User: The target is a pyridoxamine 5'-phosphate oxidase family protein from an unclassified Streptomyces.

Target sequence: MRDRLYREKHVWLCTVRPDGSTHVTPVWFVFLKDSWWIGADGASVKVRNIEAFPRVSLALEDGRLPVVAEGEAVVHRGRFPERILDAFAAKYAWDASTPYRPDGERVLLEVPVRRWLLAGAAQ

Starting antibody Fv, with heavy (H:) and light (L:) chains each numbered sequentially: VH: EVQLVESGGGLVQPGGSLRLSCAASGFEFQYSTLHWVRQAPGKGLEWVASINIVKGTISYADSVKGRFTISADTSKNTAYLQMNSLRAEDTAVYYCAREYIRVRGGGRRYYLMAYWGQGTLVTVSS VL: DIQMTQSPSSLSASVGDRVTITCRASQSIGYNLAWYQQKPGKAPKLLIYSASSLQSGVPSRFSGSRSGTDFTLTISSLQPEDFATYYCQQINFNELIWTFGQGTKVEIK

Advisor: All structures and binding outcomes here are computed predictions, not measurements.

User: With H:V54I, is binding to the target tightened or loosened?

Advisor: Seemingly neither, going by the prediction. In CDR-H2, H:Val54 rests against the target's Tyr6, Ala90 and Lys91. The larger isoleucine keeps the latter two but loses Tyr6, while H:Tyr31 picks up Ala90. The starting design remains the baseline.

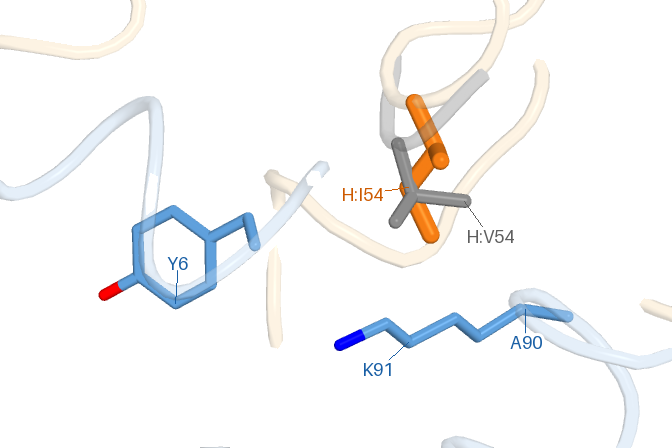
H:V54I is shown with the old side chain in gray, the new one in orange, and target Tyr6, Ala90 and Lys91 in blue. Here and below, any dashes link polar atoms that lie close in one sampled model; only those that persist from model to model count as bonds in the text.

User: Give a verdict on H:Q30I with H:Y100K: tighter, looser, or same binding?

Advisor: Tighter, as modelled. In CDR-H1, H:Ile30 meets target Tyr6, as the glutamine does. In CDR-H3, H:Tyr100 only grazes target Asp86, whereas the positively charged lysine forms a salt bridge with it. The H:Ile53 backbone also gains a hydrogen bond to target Arg7. The charge pairing is a plausible cause, though neither mutation is tested alone. Both enter the baseline.

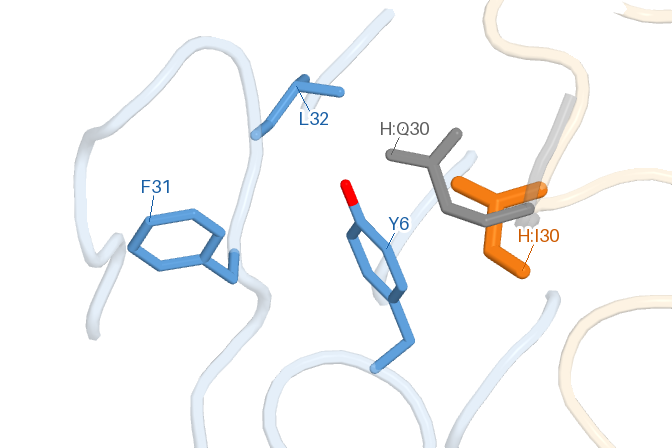
H:Q30I is shown with target Tyr6, Phe31 and Leu32.

User: Pick the word for the H:I101L variant's binding: stronger or weaker?

Advisor: Stronger, by prediction. Isoleucine at this CDR-H3 position contacts target Ala89, while leucine covers Ala93 too, perhaps because branching farther from the backbone helps it span both small hydrophobic side chains. H:Lys100 also gains a salt bridge to target Glu82. The mutation is carried forward.

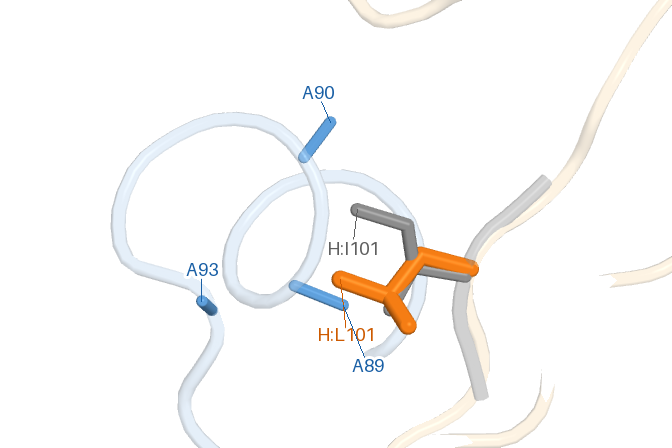
H:I101L is shown with target Ala89, Ala90 and Ala93.

User: What do H:E28L and H:R104L together do to affinity for the target?

Advisor: They lower predicted affinity sharply. H:Glu28, in CDR-H1, lies against target Leu32 and forms salt bridges with Lys33 and Arg83. Leucine touches Leu32, Arg83 and Ala87 but cannot pair with a charge, and H:Tyr31 loses its hydrogen bond to the target's Phe31 backbone. In CDR-H3, H:104 only brushes target Asp95 either way. The lost polar contacts may explain the drop, but the two mutations are not separated. Neither is kept.

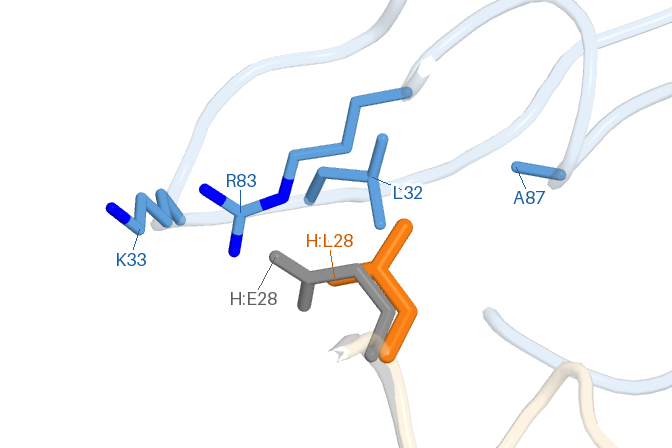
H:E28L is shown with target Leu32, Lys33, Arg83 and Ala87.

User: Classify the effect of H:K100N with H:R104F on affinity: enhancing, neutral, or detrimental?

Advisor: Strongly detrimental, in the prediction. The short, neutral asparagine gives up lysine's salt bridges to target Glu82 and Asp86 and finds no lasting contact. H:Phe104, like the arginine, only skims target Asp95. Losing positive charge beside an acidic patch is a likely cause, though either mutation could contribute. The baseline stands.

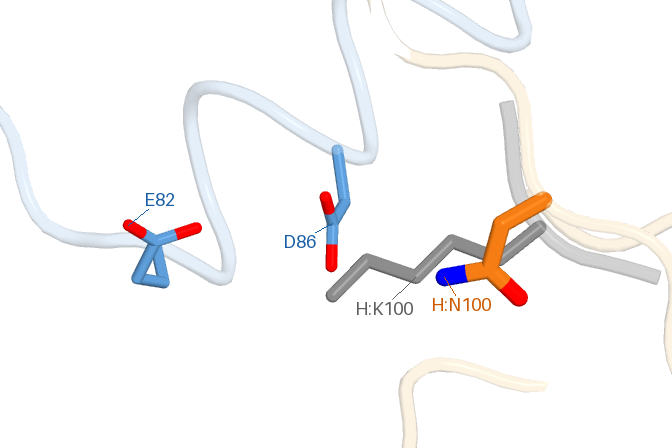
H:K100N is shown with target Glu82 and Asp86.

User: With H:I30F and H:L101I, is binding tightened or loosened?

Advisor: Neither, by the look of the prediction. H:Phe30 reaches beyond target Tyr6 to Asp3 and Arg7, while returning to H:Ile101 gives up Ala93. Nearby contacts shift too, including a new hydrogen bond from H:Thr74 to target Asp3. Gains around the ring may offset the loss of leucine. The baseline is unchanged.

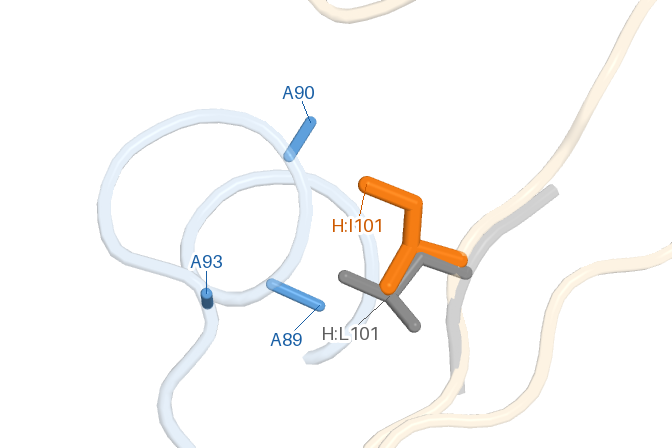
H:L101I is shown with target Ala89, Ala90 and Ala93.

User: Give a verdict on H:Y31W: tighter, looser, or same binding?

Advisor: Looser, as computed. H:Tyr31, in CDR-H1, nestles among target Val30, Leu32, Ala87 and Ala90 and hydrogen-bonds to the Phe31 backbone. Tryptophan keeps the alanines but trades Val30, Leu32 and that bond for Tyr6 and Lys91. The bulkier ring apparently cannot sit the same way, so tyrosine stays.

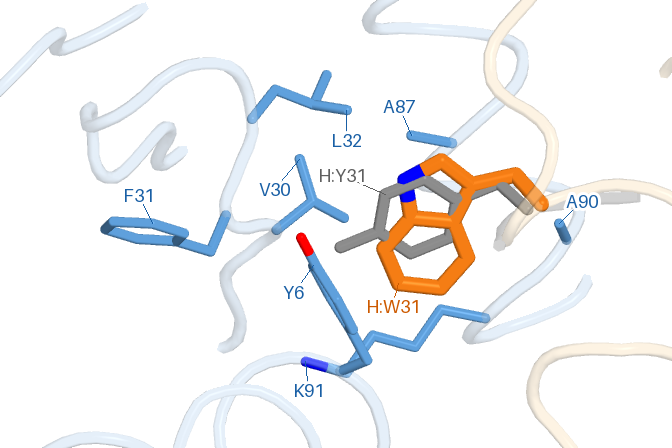
H:Y31W is shown with target Tyr6, Val30, Phe31, Leu32, Ala87, Ala90 and Lys91.

User: Pick the word for the H:L101V variant's binding: stronger or weaker?

Advisor: Weaker, by prediction. Valine holds target Ala89 but, like isoleucine, misses Ala93, which suggests that reach matters as well as hydrophobicity. Elsewhere, H:Arg102 loses a salt bridge to target Glu82, and H:Val54 gains contact with Lys91. Leucine is retained.

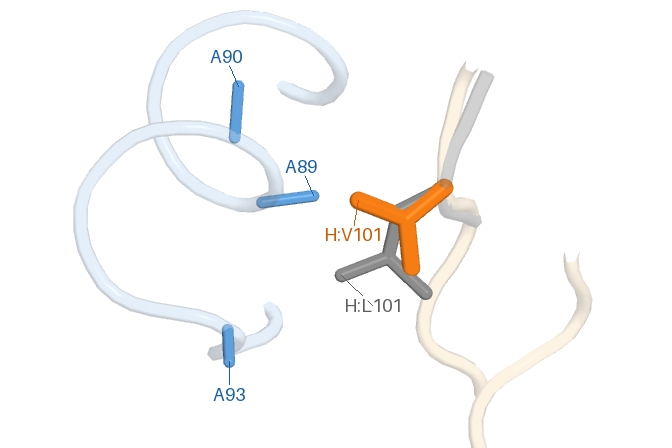
H:L101V is shown with target Ala89, Ala90 and Ala93.

User: What does H:N52Q do to affinity for the target?

Advisor: Nothing meaningful; predicted affinity holds steady. H:Asn52, in CDR-H2, has only glancing contact with target Ala90, and glutamine has no consistent partner. The bridge from H:Lys100 to target Glu82 also disappears, hinting that it is dispensable. The mutation is not adopted.

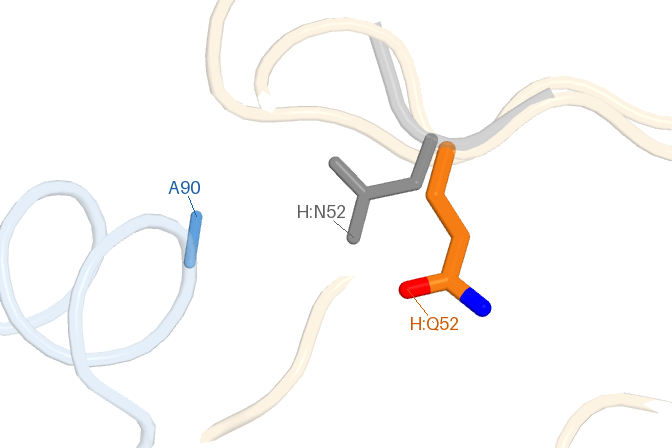
H:N52Q is shown with target Ala90.

User: Classify the effect of H:Y31Q on affinity: enhancing, neutral, or detrimental?

Advisor: Severely detrimental, as modelled. Glutamine touches target Asp86, Ala87 and Ala90 on the helix, but abandons Val30, Leu32 and the Phe31 hydrogen bond on the strand. H:Val54 also loses target Tyr6. Together with the tryptophan variant, this suggests that tyrosine's ring and hydroxyl suit the span between helix and strand. The baseline keeps it.

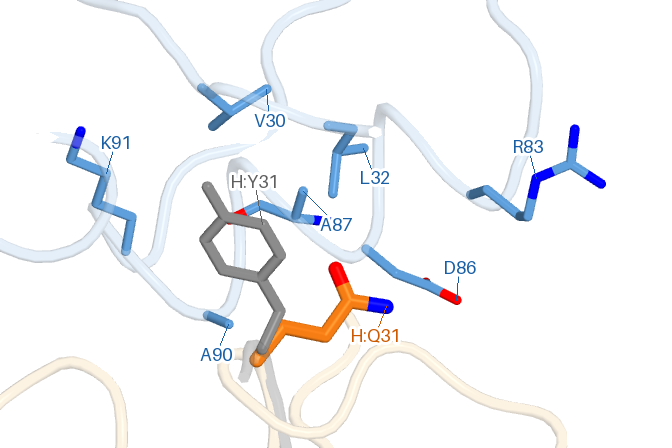
H:Y31Q is shown with target residues including Val30, Leu32, Asp86, Ala87 and Ala90.

User: With H:I30S and H:N52K, is binding tightened or loosened?

Advisor: Seemingly neither, in the prediction. The small, polar H:Ser30 still meets target Tyr6, and H:Lys52 is as marginal to Ala90 as the asparagine. H:Tyr31 and H:Val54 add contacts with target Tyr6 and Lys91, respectively. Both mutated positions appear tolerant, and the baseline stays as it is.

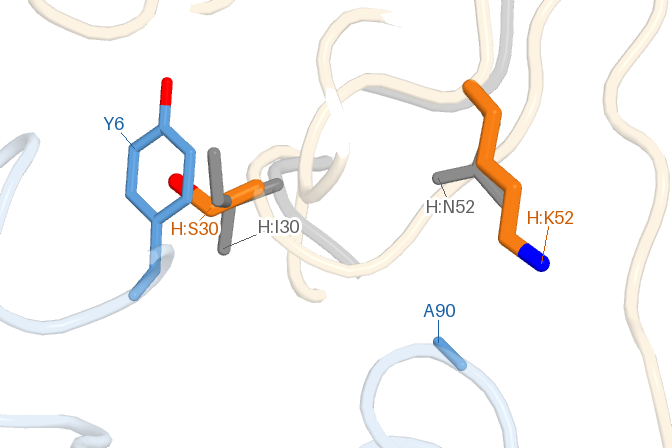
H:I30S and H:N52K are shown with target Tyr6 and Ala90.

User: Give a verdict on H:E28Y: tighter, looser, or same binding?

Advisor: Looser, by prediction. Tyrosine lies against target Leu32, Lys33 and Arg83 but forfeits glutamate's salt bridges to the latter two, and H:Val54 loses target Tyr6. Covering this basic patch seems a poor substitute for complementing its charge. The variant is set aside.

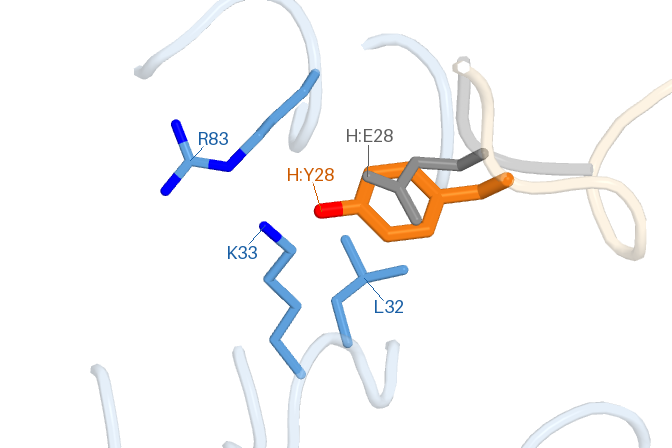
H:E28Y is shown with target Leu32, Lys33 and Arg83.

User: Pick the word for the H:R109K variant's binding: stronger or weaker?

Advisor: Neither; predicted binding is about equal. Both side chains at this CDR-H3 position are positive and scarcely reach target Ala93. H:Val54 gains contact with target Lys91 to no evident benefit, and arginine stays.

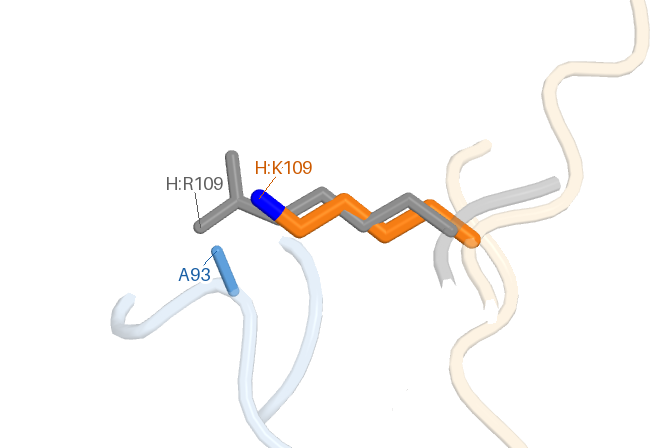
H:R109K is shown with target Ala93.

User: What does H:E28D do to affinity for the target?

Advisor: It raises predicted affinity. Aspartate keeps the contact with target Leu32 and the salt bridge to Arg83, and now also nestles against that arginine. H:Val54 gains target Lys91. The bridge to target Lys33 is lost, as are those from H:Lys100 and H:Arg102 to Glu82, so the shorter acid's fit against Arg83 may matter more than having many charge pairs. This variant becomes the baseline.

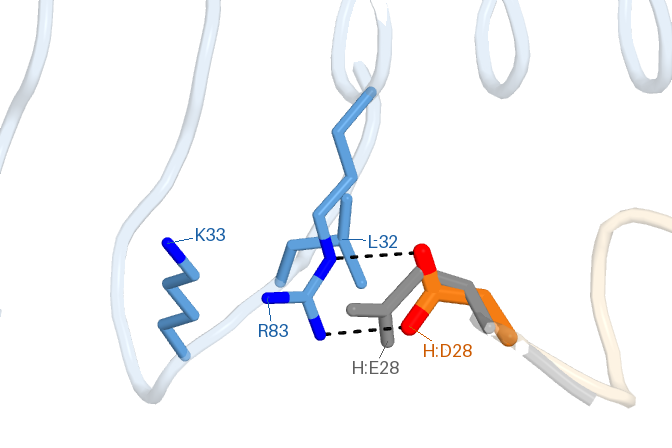
H:E28D is shown with target Leu32, Lys33 and Arg83.

User: Classify the effect of H:R109K on this baseline's affinity: enhancing, neutral, or detrimental?

Advisor: Neutral again, as computed. Lysine, like arginine, sits at the fringe of the interface and only grazes target Ala93. It is not carried forward.

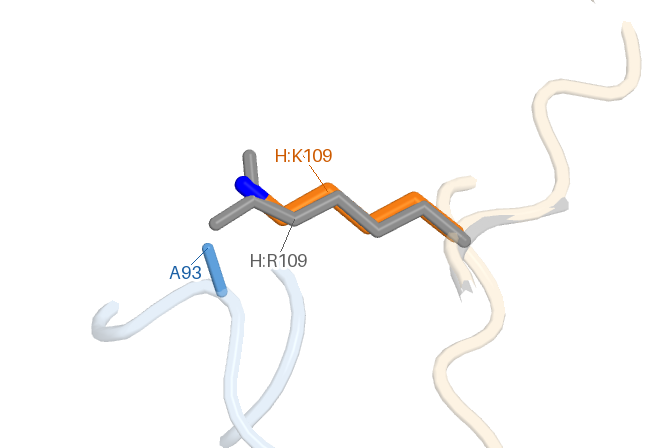
H:R109K is shown beside target Ala93.

User: With H:G105S, is binding tightened or loosened?

Advisor: Apparently neither, as modelled. The backbone of H:Gly105, in CDR-H3, hydrogen-bonds to target Asp95, whereas serine merely brushes that residue. The bond seems to contribute little. Glycine remains in the baseline.

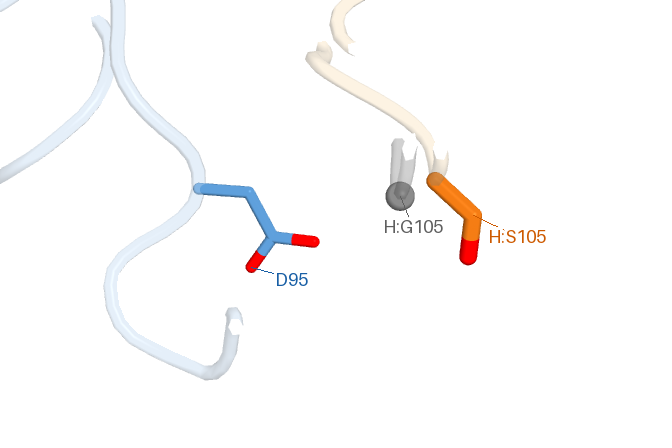
H:G105S is shown with target Asp95.

User: Give a verdict on L:N92D: tighter, looser, or same binding?

Advisor: The same, by prediction. Neither asparagine nor aspartate at this CDR-L3 position makes lasting contact with the target. H:Arg102 regains its bridge to target Glu82 without apparent benefit, and the mutation is not kept.

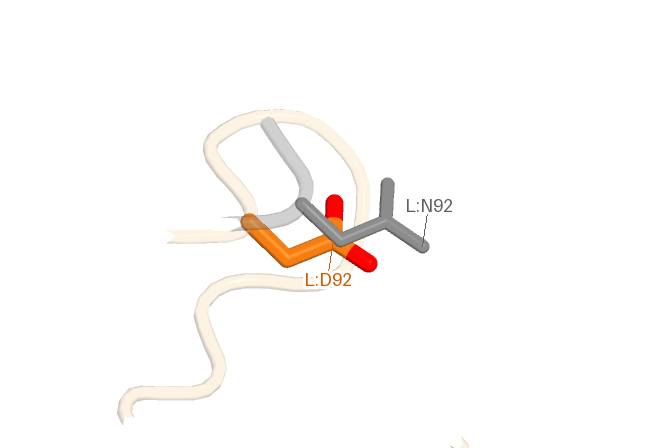
L:N92D is shown with no target residue close enough to draw.

User: Which design is best overall?

Advisor: The baseline carrying H:E28D, H:Q30I, H:Y100K and H:I101L. It is predicted to bind far better than the starting design, with moderate confidence in the modelled interface.

Its sequence: VH: EVQLVESGGGLVQPGGSLRLSCAASGFDFIYSTLHWVRQAPGKGLEWVASINIVKGTISYADSVKGRFTISADTSKNTAYLQMNSLRAEDTAVYYCAREKLRVRGGGRRYYLMAYWGQGTLVTVSS VL: DIQMTQSPSSLSASVGDRVTITCRASQSIGYNLAWYQQKPGKAPKLLIYSASSLQSGVPSRFSGSRSGTDFTLTISSLQPEDFATYYCQQINFNELIWTFGQGTKVEIK

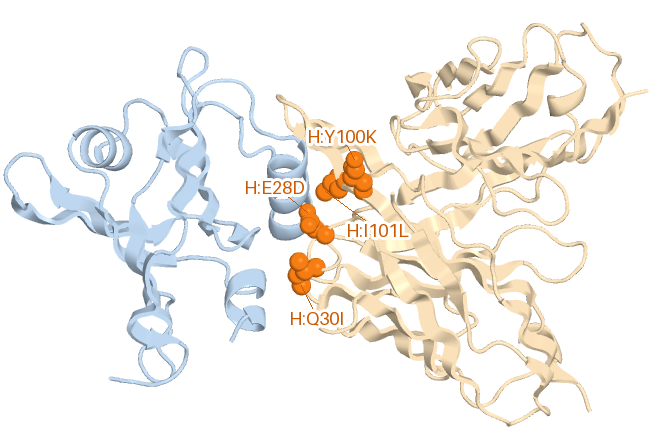
The whole final complex is shown with the target in pale blue, the binder in pale orange, and side chains that differ from the start as orange spheres.

User: What does this target want from a binder?

Advisor: The predictions favor a heavy-chain interface combining well-fitted hydrophobic side chains with matched charges. They prefer tyrosine at H:31, lying among target Val30, Leu32, Ala87 and Ala90 and bonding to the Phe31 backbone, and leucine at H:101, spanning target Ala89 and Ala93. At H:28 they favor an acid facing target Arg83, with aspartate ahead of glutamate. Lysine at H:100, facing target Asp86, also looks favorable, though that evidence comes only from paired mutations.

Around these, H:Ile53 and H:Val54 make backbone hydrogen bonds to target Arg7, and H:Val103 rests against target Ala93, Trp94 and Asp95. H:30, H:52, H:54, H:105, H:109 and L:92 appear to tolerate the substitutions tried.

The predictions argue against replacing H:Tyr31 with a bulkier ring or a flexible amide, putting valine or isoleucine at H:101, removing the negative charge at H:28 and, less certainly, removing the positive charge at H:100.